# Nanobody edits at the surface of a Bacteroidota solute-binding protein

The surface covered by the starting nanobody consisted mostly of loops, with a hydrophobic patch flanked by charged side chains. It belongs to a solute-binding protein family 3/N-terminal domain-containing protein from Bacteroidota, and the sequence used may be a single domain. All structures and binding outcomes below were computed, and none was measured.

Target: MKFYVLLAFLVTACNFPKDPENTFENAQEHQLKIGVTENIPFTSKNEEGKEIDFLKEFARSENLETEFIYGSESDLIEKLEKREIAILAGGFDKNTIWVKKAGLSRPYDSVHVFLIPKGENKLLQHLELFIHKNKQP

Starting nanobody: QVQLVESGGGLVQPGGSLRLSCAASGSLSGLNAMGWYRQAPGEQRESVASMLDDGTAYYADSVKGRFTISRDNAKNTVALQMNSLKPEDTAVYYCHAILIRDGRELNYWGQGTQVTVSS

A model of the two together, with the target as the first chain:
């Protein structure tokens, strides 16, 4: 009794945040869903913008298909929290108000970040590696 | 401090053209983007066009194919050539610049210039 409870509790209590929704694997099997709020020159309609071009290259490097989902900032944050999108782009500053609701990538230009669902560490690792390789040619 | 001063606004008939210019005063170096916003009465300010420091340009969907943005780095100016103007283009147009410095995004705005498209 005590042994089983202690063991189960230790397993569930340690390093609990893992890729809880398997966001990266889902993108491999389906599509990388990218939320976009318009903020020229970072993001624009018709799948254009500095960040959209960057994320297309990321997806290509990972052999992922993309789907771009446009919306307001607040609506897309809600979709991100629900894991209905994997990445949110819109010229977000590393000091964004959304730090309590989203994970942040490292900045790609010292200021601007991508938002991801909290705890999706595999997606974050792949994205940050790509940022690193394309920041230091 | 950077100051942005717009010129070239005015009254024009539908189908006409205007060229907006914006000059940065003071020491201007390293601007990451320069561009244009507009605001019609009762509307939110919206982006129109922007040009990155590498010369890449992005446009709002509503103006694509009609407007052309350009920069003259030697004169620290940005311009917006507006062709095939429509009444819906009536707005105050603001010059905008982005400087990324010391891990911060700094945004600079001009005073605005009125563009009116009316018969």
């Amino acid at each position: 009794m005590k042994f089983y409870v202690l063991l189960a509790f230790l397993v569930t209590a340690c390093n609990f945040p893992k890729d809880p929704e398997n966001t990266f694997e889902n993108a491999q099997e389906h599509q990388l869903k990218i939320g976009v709020t318009e903020n020229i020159p970072f993001t624009s309609k018709n799948e254009e913008g500095k960040e959209i071009d960057f994320l297309k290259e990321f997806a290509r490097s990972e052999n992922l298909e993309t789907e771009f989902i446009y919306g307001s900032e607040s609506d897309l944050i809600e979709k991100l929290e629900k894991r209905e999108i994997a990445i949110l782009a819109g010229g977000f500053d590393k000091n964004t108000i959304w730090v309590k609701k989203a994970g942040l990538s490292r900045p790609y230009d010292s200021v601007h970040v991508f938002l991801i669902p909290k705890g999706e560490n595999k997606l974050l690792q792949h994205l940050e590696l790509f940022i690193h390789k394309n920041k230091q040619p | 401090q950077v100051q942005l001063v717009e010129s070239g606004g005015g009254l024009v008939q539908p189908g006409g053209s205007l060229r907006l210019s914006c000059a940065a005063s003071g020491s201007l170096s390293g601007l990451n983007a320069m561009g244009w916003y507009r605001q019609a009465p009762g509307e939110q300010r919206e982006s129109v066009a922007s040009m990155l420091d590498d010369g890449t340009a992005y446009y709002a969907d509503s103006v694509k194919g009609r407007f052309t943005i350009s920069r003259d780095n030697a004169k620290n100016t940005v311009a917006l050539q507006m062709n095939s103007l429509k009444p819906e283009d009536t707005a105050v147009y603001y010059c905008h610049a982005i400087l990324i410095r010391d891990g911060r995004e700094l945004n600079y705005w001009g005073q605005g210039t009125q563009v009116t498209v009316s018969s």

Residues are numbered sequentially along each chain, without an antibody numbering scheme. Each trial edited the template, meaning the best design so far, and was compared with it.

## Trial 1: I98L+E105N

In the binder's CDR3, I98 rested on target F42 and E105 hydrogen-bonded to target H112. With I98L+E105N, the variant scored far below the template. No reliable pose emerged, and neither the shifted branch at 98 nor the shorter, neutral side chain at 105 could be singled out.

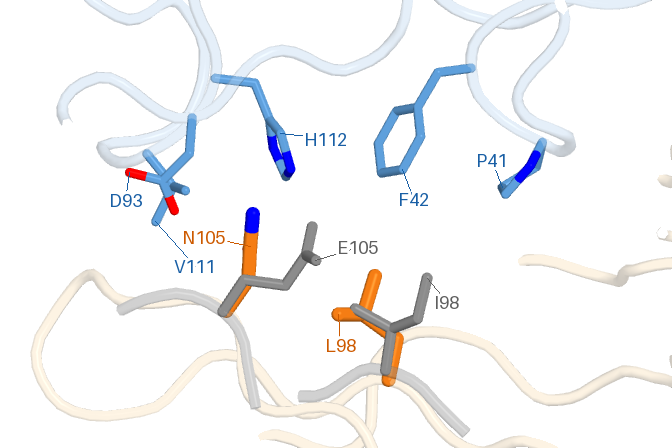
I98L+E105N laid onto the earlier pose near target F42 and H112, with old side chains gray, new ones orange and target residues blue. Dashes in these pictures mark polar contacts in a single prediction; the text goes by what most predictions agree on, which may be fewer bonds.

## Trial 2: I98M

I98M replaced the branched CDR3 residue lying against target F42. The modelled interface improved, and the variant became the template. Methionine kept F42 and also reached target H112, probably because its longer, flexible chain could settle against both rings.

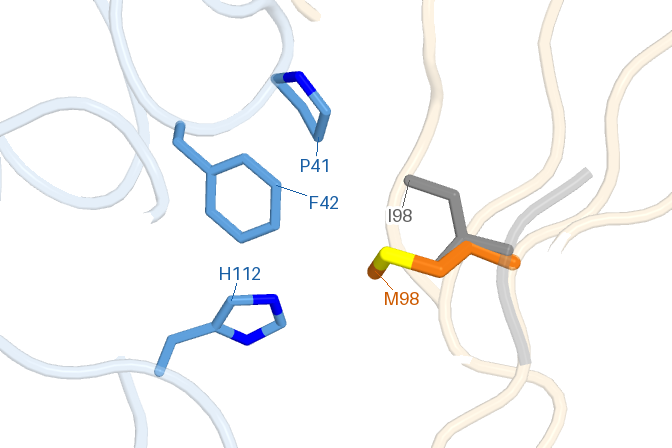
I98M with target P41, F42 and H112.

## Trial 3: Y58V

Y58V removed a CDR2 tyrosine that lay against target P41, G49 and K50 and hydrogen-bonded to D53 and the K50 backbone. Computed binding went down. The nanobody adopted another pose, with valine only grazing target N95, T96 and V99, which suggested that the tyrosine had been anchoring CDR2.

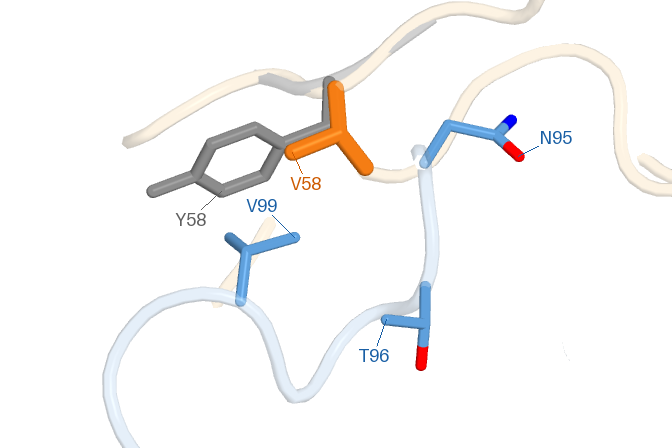
Y58V near target N95, T96 and V99, with the old binder laid onto the new pose.

## Trial 4: M98I+G103D

Within CDR3, M98I altered the contact with target F42 and H112, while G103D replaced a glycine that brushed target K94, S110 and V111. A large predicted loss followed, with no dependable pose. Since the variant was simply the starting design plus G103D, the aspartate probably contributed, perhaps by crowding or straining the loop.

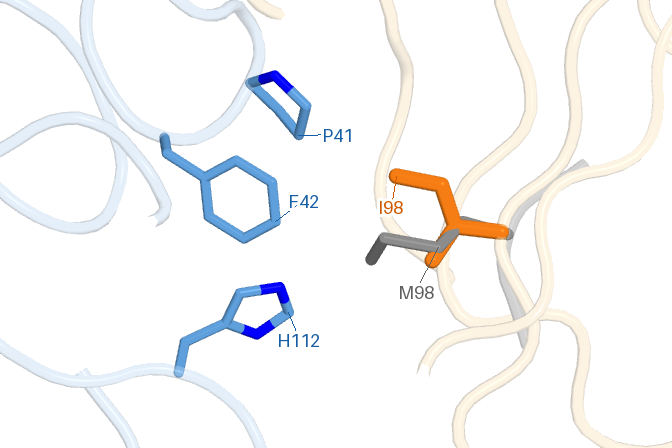
M98I with target P41, F42 and H112.

## Trial 5: Y59I

Y59I changed a CDR2 residue whose backbone hydrogen-bonded to target S44. By the model, the variant was much less likely to bind. The bond disappeared, and isoleucine only skimmed target E48. A side chain branching so near the backbone may have shifted the strand.

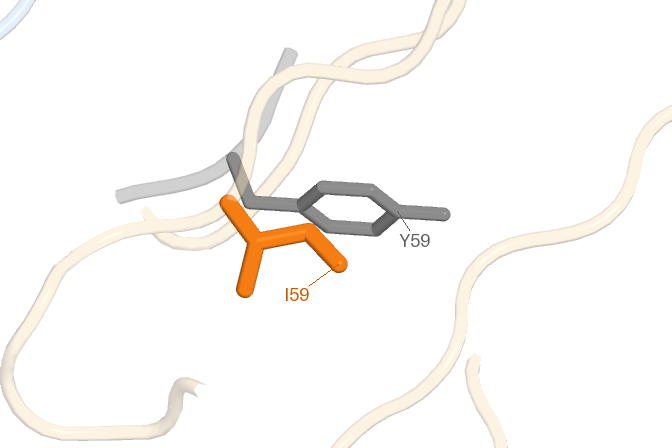
Y59I, with no target residue close enough to be drawn.

## Trial 6: Y58H

Y58H put a smaller ring in place of the tyrosine spanning target P41, G49, K50 and D53. The modelled interface deteriorated sharply, leaving the pose uncertain. Histidine can form hydrogen bonds, but it probably lacked the length to cover P41 and still reach D53.

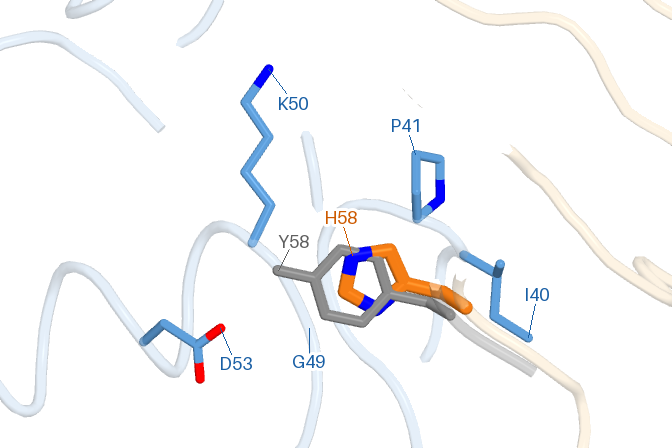
Y58H with target P41, G49, K50 and D53.

## Trial 7: Y58N

Y58N exchanged the same tyrosine, with its packing on target P41 and bond to D53, for a small amide. Computed binding fell steeply, and the model could not place the nanobody with confidence. Polarity alone apparently could not replace the ring's surface and reach.

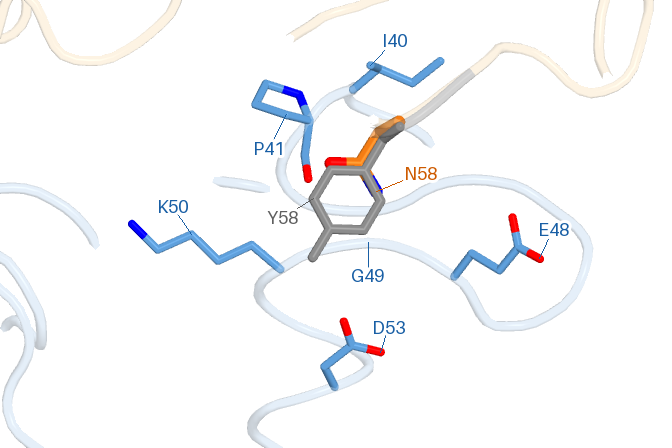
Y58N with target P41, E48, G49, K50 and D53.

## Trial 8: I100T+G103A

I100T+G103A changed the CDR3 isoleucine lying on target D109 and V111 and the glycine beside target K94. The pair scored well below the template. Threonine retained only V111, and alanine made glancing contacts. Binder L52 also lost target K50, and binder Y59 its bond to target S44, so either edit may have unsettled the wider interface.

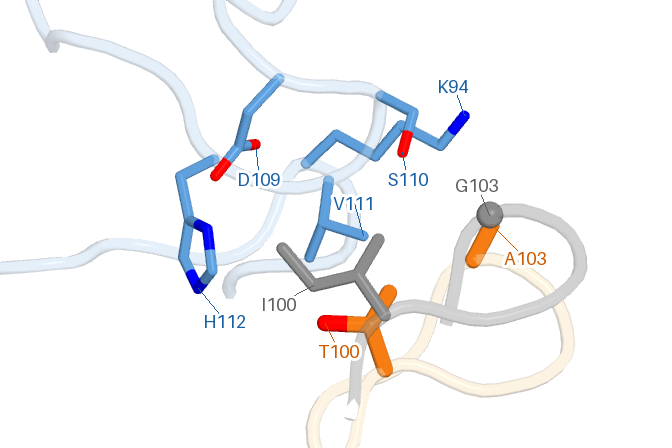
I100T+G103A with target K94, D109, S110 and V111.

## Trial 9: N32I

N32I made a CDR1 position hydrophobic where asparagine had only brushed target K50. The result was a predicted gain, and the edit was carried forward. Isoleucine lightly touched target F42, D109 and H112. Binder Y58 gained packing on target E48, while binder Y59 lost its bond to target S44. A nonpolar group may have suited the neighbourhood of F42, though such faint contacts explained little.

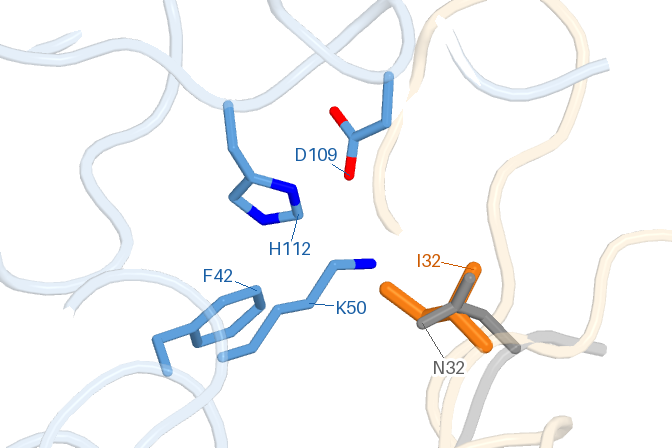
N32I with target F42, K50, D109 and H112.

## Trial 10: Y58V

Y58V was applied to the new template, whose tyrosine contacted target P41, E48 and G49 and hydrogen-bonded to D53. Computed binding dropped markedly. The pose changed again, bringing valine against target N95. Isoleucine at binder position 32 evidently could not make up for the missing tyrosine.

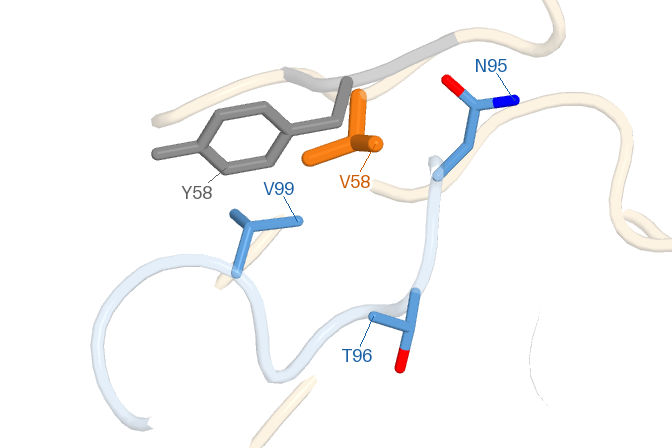
Y58V near target N95, T96 and V99, with the old binder laid onto the new pose.

## Trial 11: L52V+E105W

L52V shortened the CDR2 leucine on target P41 and K50. E105W replaced the CDR3 glutamate that bonded to target H112 but lay near the like-charged target D93. Together they scored far below the template and gave no trustworthy pose. Any relief from repulsion may have been outweighed by lost contacts or the bulk of tryptophan.

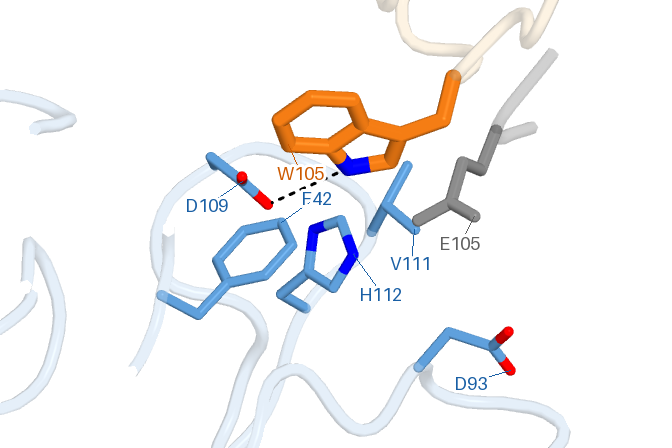
E105W with target D93, V111 and H112.

## Trial 12: T56R+Y58V

In CDR2, T56R lengthened a residue with no steady target contact, and Y58V removed the tyrosine on target P41, E48, G49 and D53. This variant was more likely to bind, by the model, and became the template.

Arginine formed a salt bridge with target D53, while valine packed against target I40, P41, E48 and G49. Binder Y59 gained a backbone bond to target N46 as binder D61 lost its bond there. Only T56R separated this design from trial 10, so arginine appeared to take over the tyrosine's polar role, leaving valine to supply the packing.

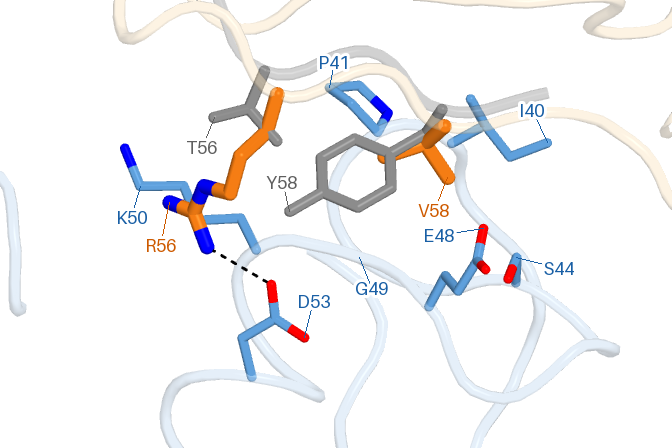
T56R+Y58V with target I40, P41, E48, G49 and D53.

## Trial 13: M98F+E105N

M98F+E105N changed the CDR3 residues that packed on target F42 and bonded to target H112, respectively. The predicted loss was large. Phenylalanine still met F42, but asparagine bonded to target D93 instead, and binder G103 lost its backbone bond to target K94. Either edit could have displaced the loop, although E105N was shared with trial 1.

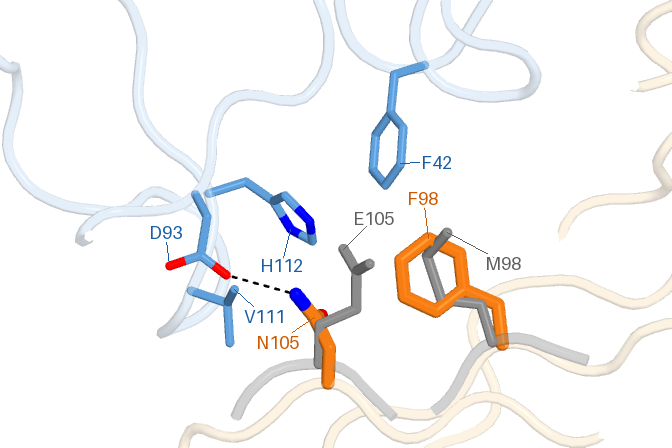
M98F+E105N with target F42, D93 and H112.

## Trial 14: S50V+E105Y

S50V enlarged the CDR2 serine against target P41, and E105Y replaced the CDR3 partner of target H112. The modelled interface deteriorated severely, and no convincing pose remained. Crowding at P41 and loss of the histidine bond were both plausible causes.

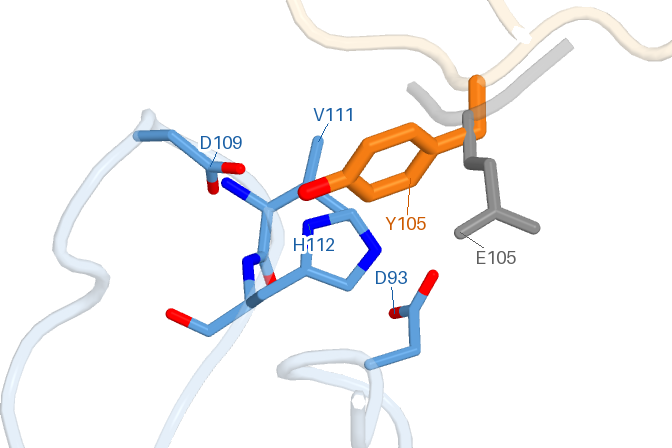
E105Y laid onto the earlier pose near target D93, V111 and H112.

## Trial 15: S50E

S50E placed a longer, charged side chain where serine touched target P41. The variant was far less likely to bind, by the model. Glutamate contacted target I40 and P41, but binder V58 lost target E48 and binder Y59 its bond to target N46. A carboxylate on this nonpolar patch probably pushed CDR2 out of position.

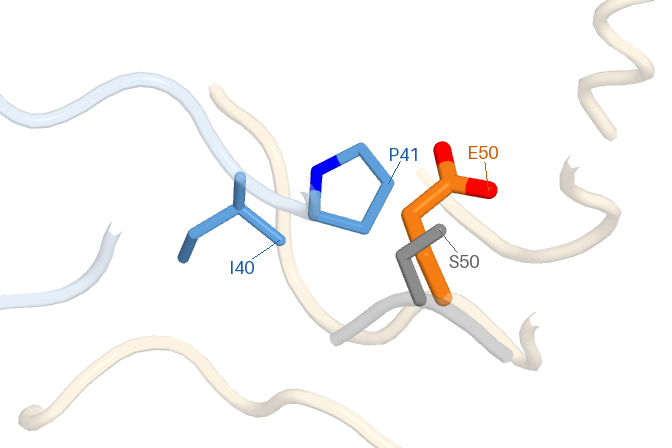
S50E with target I40 and P41.

## Trial 16: V58L+G103T

V58L extended the CDR2 valine on target I40, P41, E48 and G49, while G103T replaced the CDR3 glycine whose backbone bonded to target K94. Computed binding went down. Leucine kept only P41 and E48, and threonine lay against target S110. Binder D53 gained a salt bridge with target K50, but binder D54 approached the like-charged target D53, and binder S50, Y59 and I100 lost contacts. The extra bulk at either site may have loosened the fit.

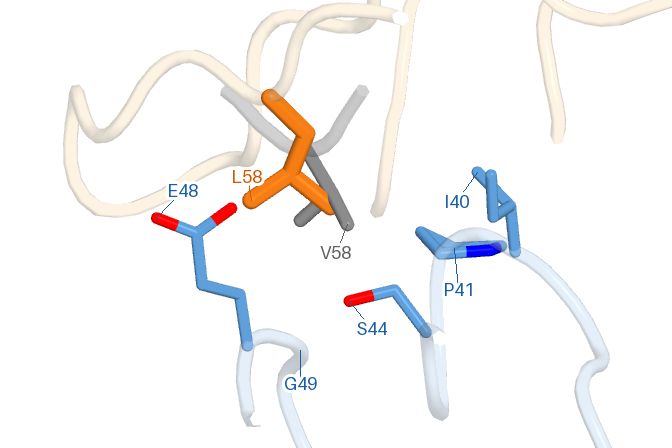
V58L with target I40, P41, E48 and G49.

## Trial 17: R56S+G103S

R56S removed the CDR2 arginine paired with target D53, and G103S changed the CDR3 glycine bonded to target K94. The design scored far below the template. In a different pose, binder S56 bonded to target K100 and binder S103 had no lasting contact. This was consistent with V58 depending on R56, although G103S may have contributed.

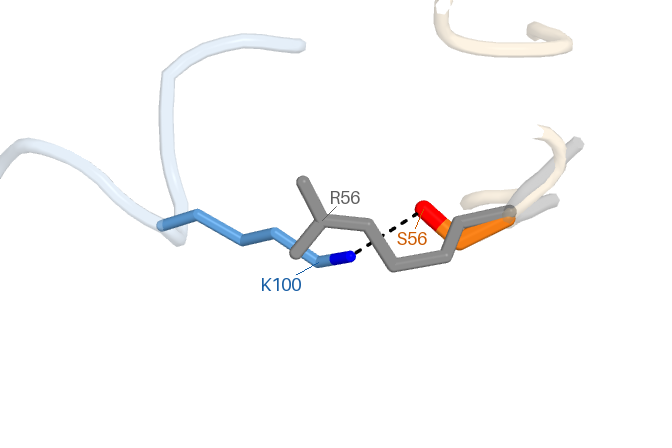
R56S near target K100, with the old binder laid onto the new pose.

## What the predictions favor

The best design came from trial 12 and carried N32I+T56R+Y58V+I98M. It scored far above the starting nanobody, with a confidently predicted interface.

Final nanobody: QVQLVESGGGLVQPGGSLRLSCAASGSLSGLIAMGWYRQAPGEQRESVASMLDDGRAVYADSVKGRFTISRDNAKNTVALQMNSLKPEDTAVYYCHAMLIRDGRELNYWGQGTQVTVSS

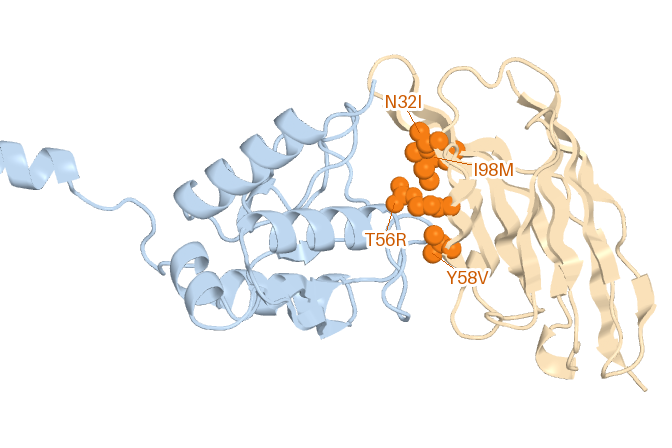
The final complex, with the target pale blue, the binder pale orange and side chains differing from the start as orange spheres.

The predictions favored nonpolar cover over target I40, P41 and F42. Binder I32 and M98 packed on F42, while A33, S47, S50, L52 and V58 covered I40 and P41, and I100 lay on target D109 and V111. Around this core, binder R56 and K64 formed salt bridges with target D53 and E48, and binder E105 bonded to target H112. The backbones of binder Y59 and G103 bonded to target N46 and K94.

Target D53 appeared to need a far-reaching partner, either tyrosine at binder position 58 or arginine at 56 accompanied by valine at 58. The model disfavored shortening Y58 without that replacement, a negative charge at binder position 50, and isoleucine at 59. Every variant that altered binder G103 or E105 also scored lower. Although those edits always came with another, the predictions favored keeping glycine beside target K94 and glutamate facing target H112.